Nanobody mutants against a bacterial DUF2470 domain-containing protein

Target, a bacterial DUF2470 domain-containing protein: MAKKTLHTWEIDEIVQHMNEDHEDSLLLYARHHGGHTDAIEATLIDISQEACTLCIKALEGIKSVTIRLKRPVSDIKEAERGMVEMHFDALQGESFKSLERDLNAND

Starting nanobody (VHH): QVQLQESGGGLVEAGGSLRLSCLGSGLTDTIFEMGWFRQAPGKEREFVASILNFFGSTNYADSVKGRFTISRDNAKNTVYLQMSSLKPEDTAVYYCAGATGRYFDVWGQGTQVTVSS

The two are predicted to dock like this:
């Protein structure tokens, strides 16, 4: 079965929205998933089917980090789910919550 | 601490429509997903619909797709479930829930929906 890929307009919407409204989530991604615990700012540069790329500002300078997505994403809906899950995964790694959630079930 | 309050339940004829509301109060900006669940007597609680906080994407259980619509009014801190083409098997207590982490960990008290044949 062929999978569709993210269109340019979808990538632009995701990038714009995450940078405008979810900078705290991006910083969590940089620190936890990217391993840059010294990051003080993070912006989303790009997202592809299998990864997102952040621009990270730290004390020693600016660098680019690529974070693999847990599952491939082919539209905005799948990207949103993946980014919410990355946020929850980062919180769990910071010892706030350790329980897992199923999207289609109440636990 | 977040509190959720459902309203809008009641008795409705099969084929009818009903709109449930879930009013959030407290630290509602800590909720990344809102959902509706339902539980019929003697059955396990089941997922109905959810809406994500980042872009507002929605998900639905197969049994309600095309009949139910979840939506959010951020200005009122309210999530709605518009139910249409109701069937007797939709009869249940409907719960609003919010996820502040990996699990839905904030729950309302539930509102009864009864669909008569």
């Amino acid at each position: 079965m062929a999978k569709k890929t993210l269109h340019t307009w979808e990538i632009d919407e995701i990038v714009q929205h995450m940078n405008e409204d979810h900078e705290d989530s991006l910083l969590l991604y940089a620190r936890h998933h990217g391993g840059h615990t010294d990051a003080i700012e993070a912006t989303l540069i790009d997202i592809s089917q299998e990864a997102c790329t952040l621009c990270i500002k730290a004390l020693e300078g600016i660098k680019s980090v690529t974070i693999r997505l847990k599952r491939p994403v082919s539209d905005i809906k799948e990207a949103e789910r993946g980014m919410v899950e990355m946020h929850f995964d980062a919180l769990q790694g910071e010892s706030f919550k350790s329980l897992e959630r199923d999207l289609n079930a109440n636990d | 601490q977040v509190q959720l309050q459902e309203s809008g339940g009641g008795l409705v004829e099969a084929g009818g429509s009903l709109r449930l509301s879930c009013l959030g109060s407290g630290l509602t900006d800590t909720i990344f997903e809102m959902g509706w669940f339902r539980q019929a007597p003697g059955k396990e609680r089941e997922f109905v619909a959810s809406i994500l906080n980042f872009f507002g994407s929605t998900n639905y259980a197969d049994s309600v797709k095309g009949r139910f619509t979840i939506s959010r009014d951020n200005a009122k801190n309210t999530v709605y479930l518009q139910m249409s083409s109701l069937k007797p098997e939709d009869t249940a207590v409907y719960y609003c829930a919010g996820a502040t982490g990996r699990y839905f960990d904030v729950w309302g008290q539930g509102t009864q929906v009864t669909v008569s044949s």

The site is mostly helical. It takes in target residues I14, H17 and M18, the loop residue H22, and the stretch from I76 to Q92. In the starting design, binder F54 and F55 in CDR2 lie against a largely nonpolar patch that includes M18, while the backbone of their loop hydrogen bonds to target H17, K77 and E80. Binder F32 in CDR1 rests on target H87 and F88, and salt bridges join binder E33 to target R81 and binder R102 to target D89.

All structures and outcomes here are computed predictions, and none has been measured. Nanobody numbering is sequential along the chain. Mutations are always in the binder, and each mutant is compared with the parent, meaning the best design up to that point.

S57D is computed to be unfavorable. In the parent, this CDR2 serine lies against target K77 and hydrogen bonds to target E80 through both side chain and backbone. The mutant cannot be placed reliably, so its contacts are unknown. A likely explanation is that aspartate removes a hydroxyl donor and puts a negative charge beside the carboxylate of E80.

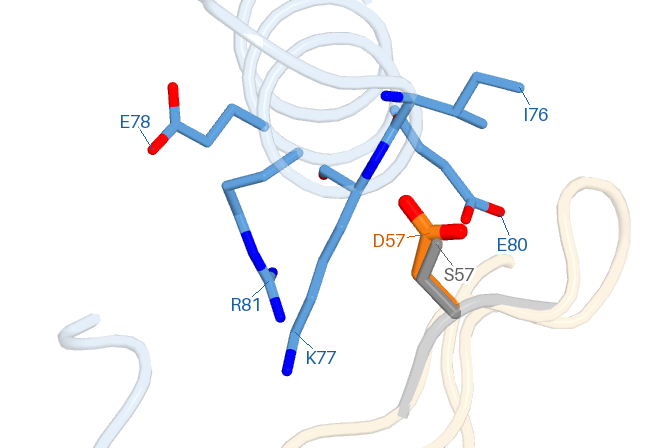
S57D laid onto the parent's pose near target K77, E80 and R81, with the old side chain gray, the new one orange and target residues blue. In every panel, a dashed line is a polar contact in that particular model; the text follows the consensus of the predictions, so the two can differ.

With F54W/N59Y, both in CDR2, the modelled interaction gets stronger. W54 keeps the phenylalanine's backbone hydrogen bonds to target H17 and E80 and its contacts with M18, H22, M83 and V84, and it trades S25 for H87. Y59 lies against target K77, where the asparagine only grazed R81. The pose shifts, moving binder F32 from target H87 and F88 to R81 and V84 and giving binder E33 an extra salt bridge to K77. The larger rings may cover the surface better, though their contributions cannot be separated. This mutant becomes the parent.

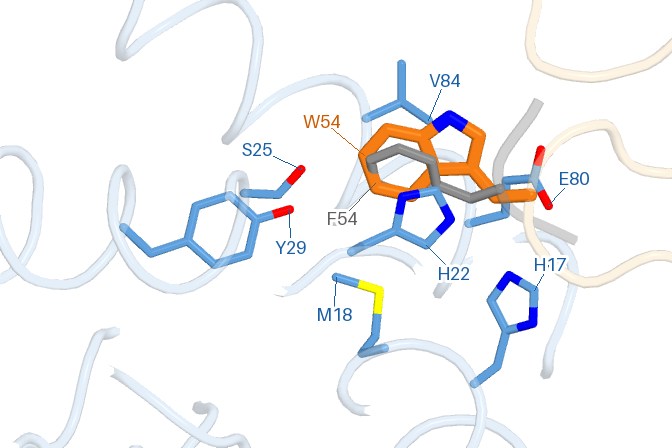
F54W with target H17, M18, H22, S25, E80 and V84.

F55Y is expected to hurt badly. The CDR2 phenylalanine sits among target I14, H17, M18, I76, A79 and E80, and with tyrosine there the prediction finds no dependable binding mode. The only addition is a hydroxyl, which suggests that this mostly nonpolar pocket lacks either room or a partner for it.

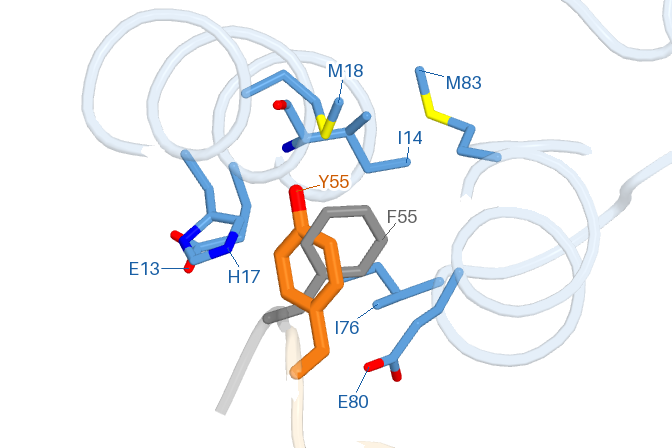
F55Y with target I14, H17, M18, I76 and E80.

E33T/F55L is expected to be a weaker binder than the parent. Threonine cannot make the salt bridges from CDR1 to target K77 and R81, and leucine offers the I14/M18/I76 pocket less surface than a phenyl ring. Either loss could matter, and the predicted complex is too uncertain to show new contacts.

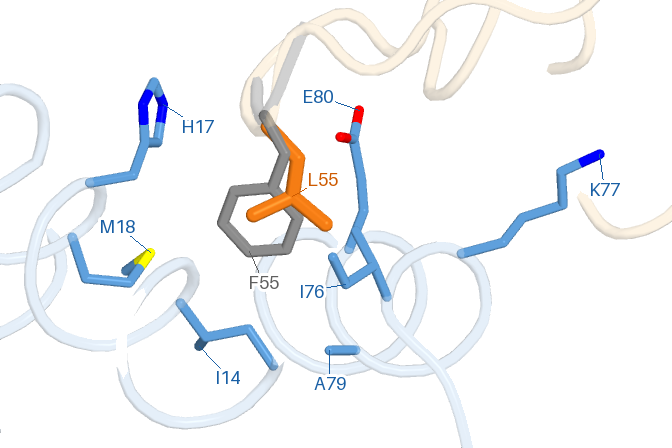
F55L laid onto the parent's pose, with target I14, H17, M18, I76 and E80.

G101Q, in CDR3, leaves the modelled interaction essentially unchanged. Glycine and glutamine both only brush target R81, so the added side chain seems to find little to do. The parent keeps its glycine.

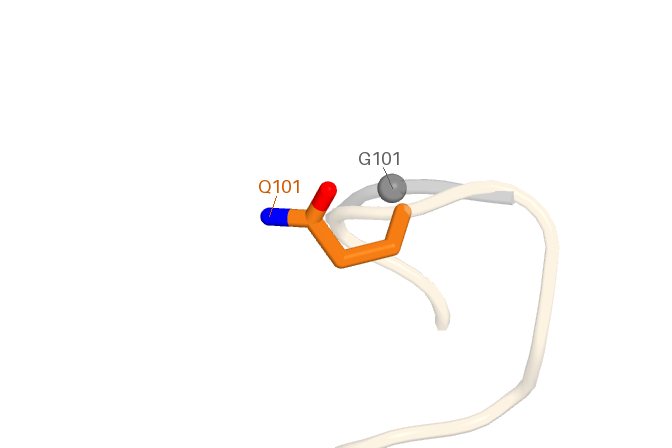
G101Q, with no target residue close enough to be drawn.

F32H is computed to be strongly favorable. The phenylalanine in CDR1 touches target R81 and V84, whereas histidine sits against V84 and F88 in a shifted pose. Binder L52 regains a contact with target R81, and binder S57 picks up contact with K77 and a backbone hydrogen bond to E80. The salt bridge from binder E33 to K77 is among the losses. The smaller, more polar ring may let CDR2 settle better, though the contacts do not fully explain so large a gain. F32H is carried forward.

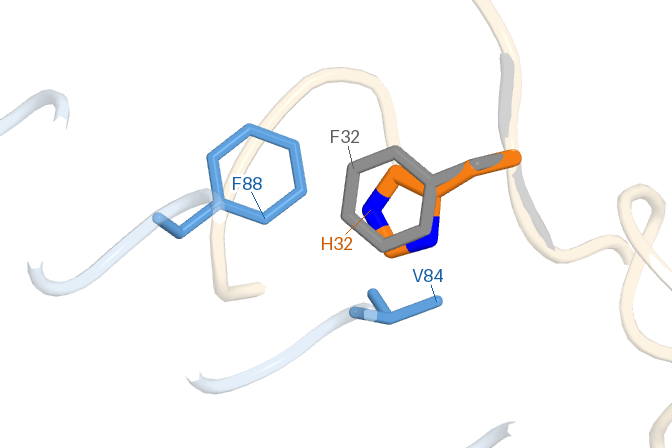
F32H with target V84 and F88, the old binder laid onto the new pose.

S57W makes the modelled interaction much weaker. The serine's contact with target K77 and its hydrogen bonds to E80 give way to tryptophan contacts with W9 and I76. The binder shifts, separating its H32 from target F88 and its E33 and L52 from target R81. Together with S57D, this suggests that the position suits a small, neutral hydrogen bond donor.

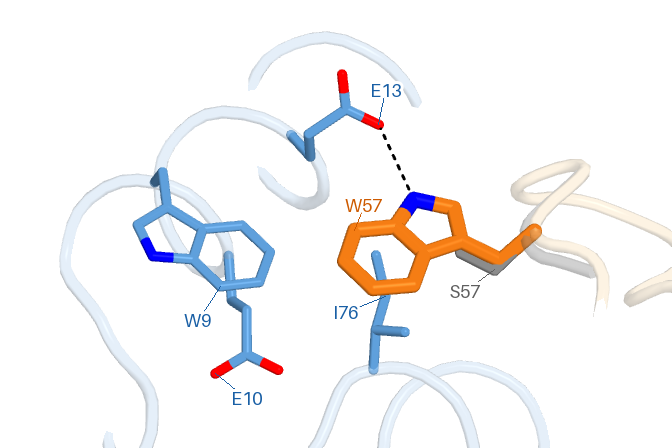
S57W with target W9, E10, E13 and I76, the old binder laid onto the new pose.

F55W/Y59H is expected to be a far weaker binder. W55 stays in the pocket, adding target A79 and hydrogen bonds to E80 and the I76 backbone, but it loses I14. H59 keeps the tyrosine's contact with target K77 and loses the one with R81. The extra hydrogen bonds do not translate into a better prediction, and either mutation could be responsible.

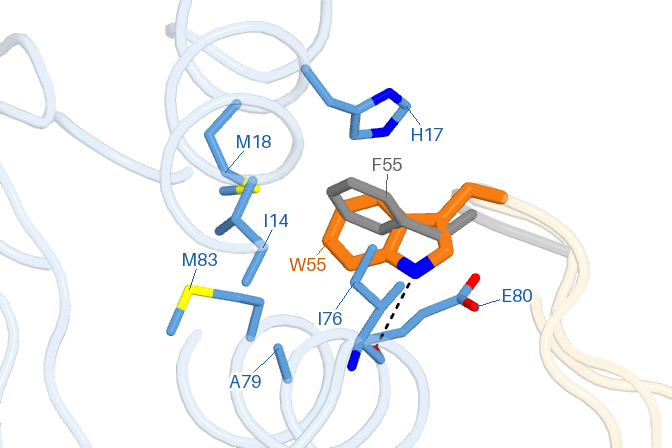
F55W with target I14, H17, M18, I76, A79 and E80.

L52F/F55Y is computed to be highly unfavorable. In the parent, L52 in CDR2 lies against target E80 and R81 while F55 fills its pocket, but the mutant has no trustworthy docked position. F55Y was already very damaging alone, so this says little about phenylalanine at 52.

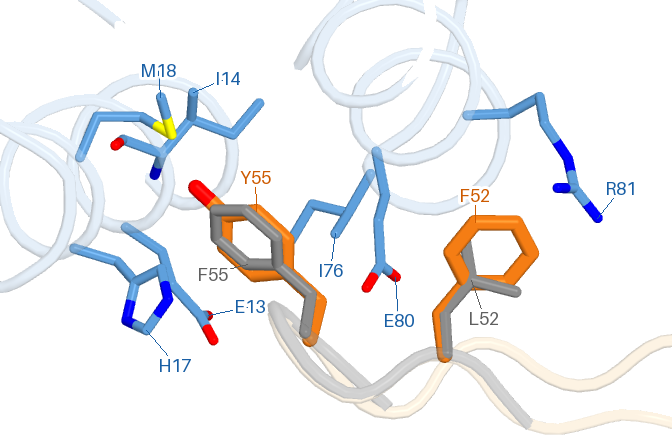
L52F/F55Y laid onto the parent's pose, with target I14, M18, I76, E80 and R81.

R102Y is expected to hurt. The CDR3 arginine forms a salt bridge with target D89 and a hydrogen bond with Q92. Tyrosine makes neither and lies against target R81 instead, which binder L52 no longer touches. A long, positive side chain appears to suit this acidic and polar edge of the site better.

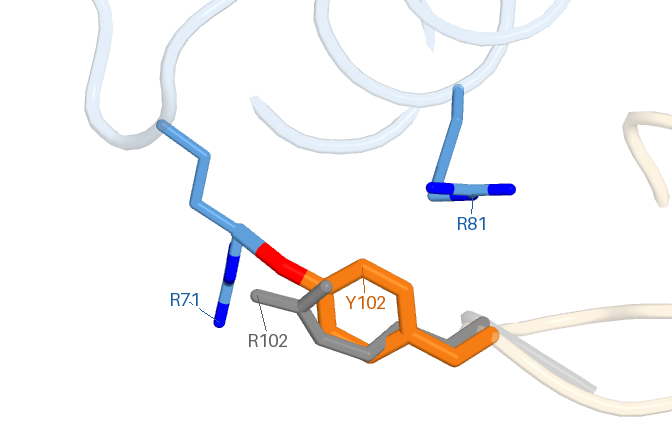
R102Y with target R71 and R81, the old binder laid onto the new pose.

For S50E/G56H, the modelled interaction gets much weaker. E50 forms a salt bridge with target R81, which the serine scarcely reached, and H56 has only the same marginal contact with target E80 as the glycine. The contacts do not explain the loss. Burying a charge or straining the CDR2 turn by replacing its glycine are both possible causes.

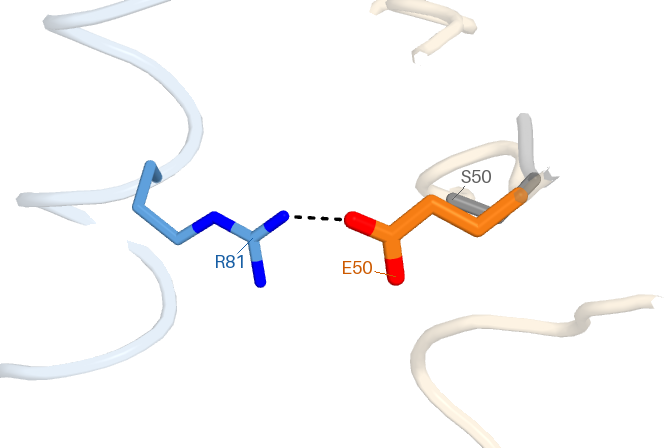
S50E with target R81.

F55I/S57L is expected to bind far more weakly, and the model does not settle on a reliable complex. Isoleucine replaces the flat ring beside target I14, M18 and I76 with a smaller branched group, and leucine lacks the hydroxyl that bonds to target E80. Both are plausible costs, but their shares are unknown.

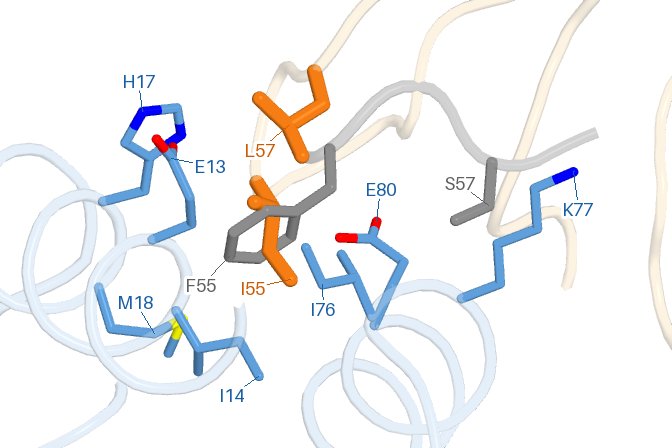
F55I/S57L with target I14, H17, M18, I76, K77 and E80.

G101I is computed to be very unfavorable. The glycine now skims target F88, and isoleucine makes no consistent target contact. The pose shifts, and binder H32 loses target F88 while binder E33 and L52 lose R81. Since glutamine was tolerated in an earlier parent, size alone is an unlikely cause. Branching next to the backbone may distort CDR3.

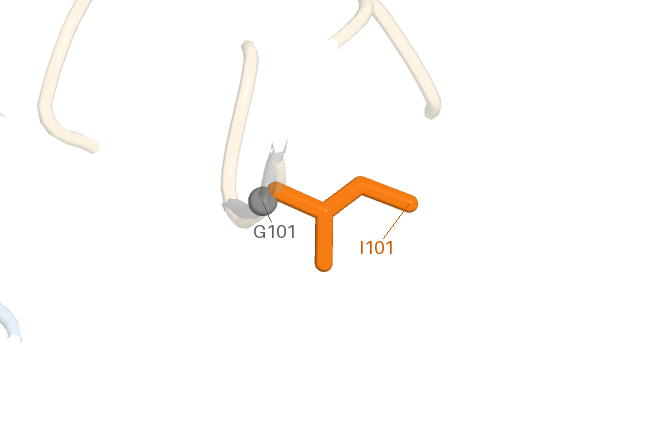
G101I, the old binder laid onto the new pose, with no target residue close enough to be drawn.

L52M is expected to help. Methionine keeps the leucine's contacts with target E80 and R81 and also reaches V84. Its longer, flexible chain probably follows the helix surface more closely. This mutant becomes the parent.

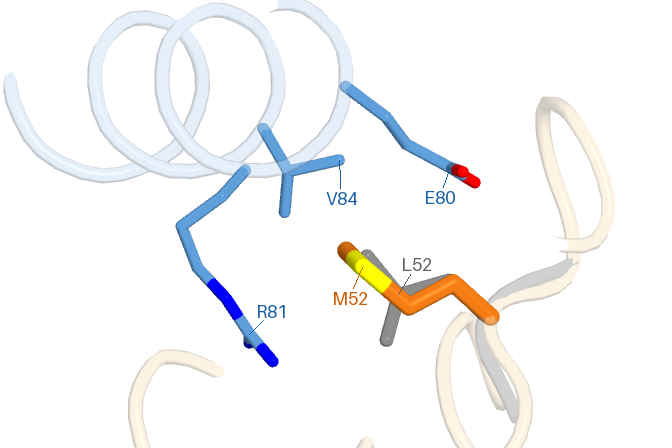
L52M with target E80, R81 and V84.

M52H weakens the modelled interaction sharply. Histidine keeps target E80 but loses R81 and V84, and hydrogen bonds to target R101 instead. In the shifted pose, binder E33 switches its salt bridge from R81 to R101, binder Y59 loses R81, and binder R102 loses Q92. A rigid, polar ring seems a poor match for a spot that accommodates leucine and methionine.

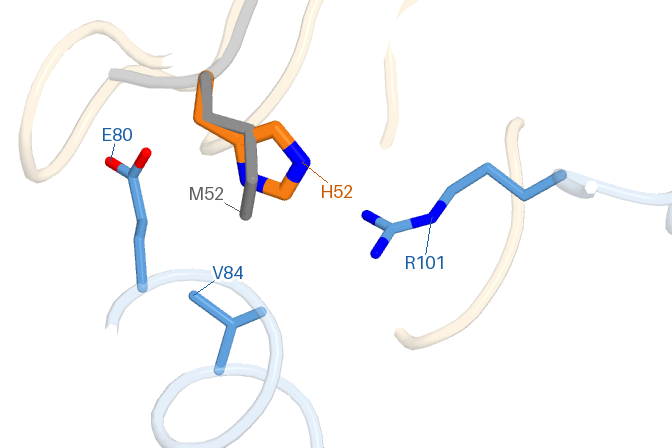
M52H with target E80, V84 and R101, the old binder laid onto the new pose.

F55P is expected to hurt severely, and its placement on the target is unresolved. Proline removes the ring that contacts target I14, H17, M18 and I76. It also has no backbone NH to donate, in a loop whose backbone hydrogen bonds to target E80.

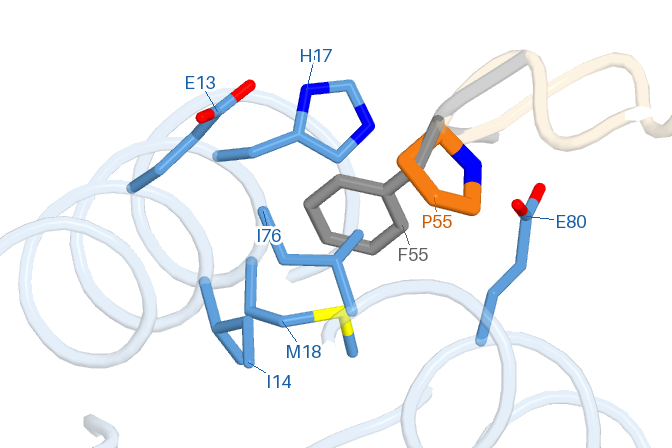
F55P laid onto the parent's pose, with target I14, H17, M18, I76 and E80.

The best design overall is F32H/L52M/F54W/N59Y. Its interface is predicted with confidence, and it is expected to be a much stronger binder than the starting nanobody.

Final sequence: QVQLQESGGGLVEAGGSLRLSCLGSGLTDTIHEMGWFRQAPGKEREFVASIMNWFGSTYYADSVKGRFTISRDNAKNTVYLQMSSLKPEDTAVYYCAGATGRYFDVWGQGTQVTVSS

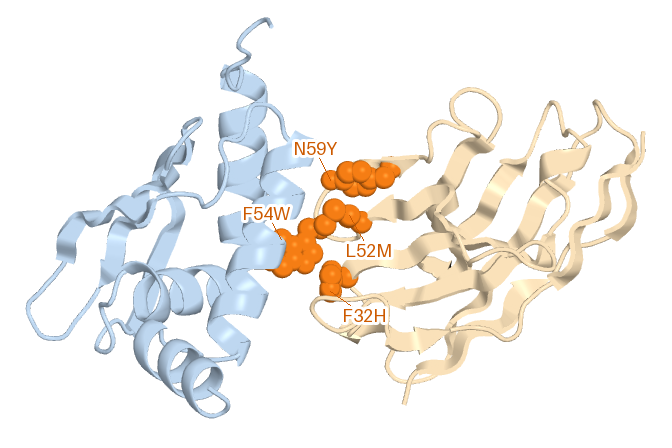
The whole final complex, with the target pale blue, the binder pale orange and the side chains that differ from the start as orange spheres.

The predictions favor an interface built around CDR2. Binder position 55 is best left as phenylalanine in the target's I14/H17/M18/I76 pocket, since every mutant that replaces it fares worse, although only tyrosine and proline are tested alone. Position 57 favors a small hydroxyl for target E80, and position 52 a flexible, nonpolar chain that reaches V84. Tryptophan at 54, across target M18, H22, M83, V84 and H87, and tyrosine at 59, against K77 and R81, are favored as a pair.

Around this core, the models prefer histidine at binder position 32 beside target V84 and F88, and arginine at 102 for target D89 and Q92. The best design also retains the salt bridge from binder E33 to target R81, whose value is not isolated. The predictions argue against acidic or bulky residues at 57, histidine at 52, isoleucine at 101 and the S50E/G56H pair. They also caution against judging a mutant by a new salt bridge or hydrogen bond, since several that gain one are expected to bind much more weakly.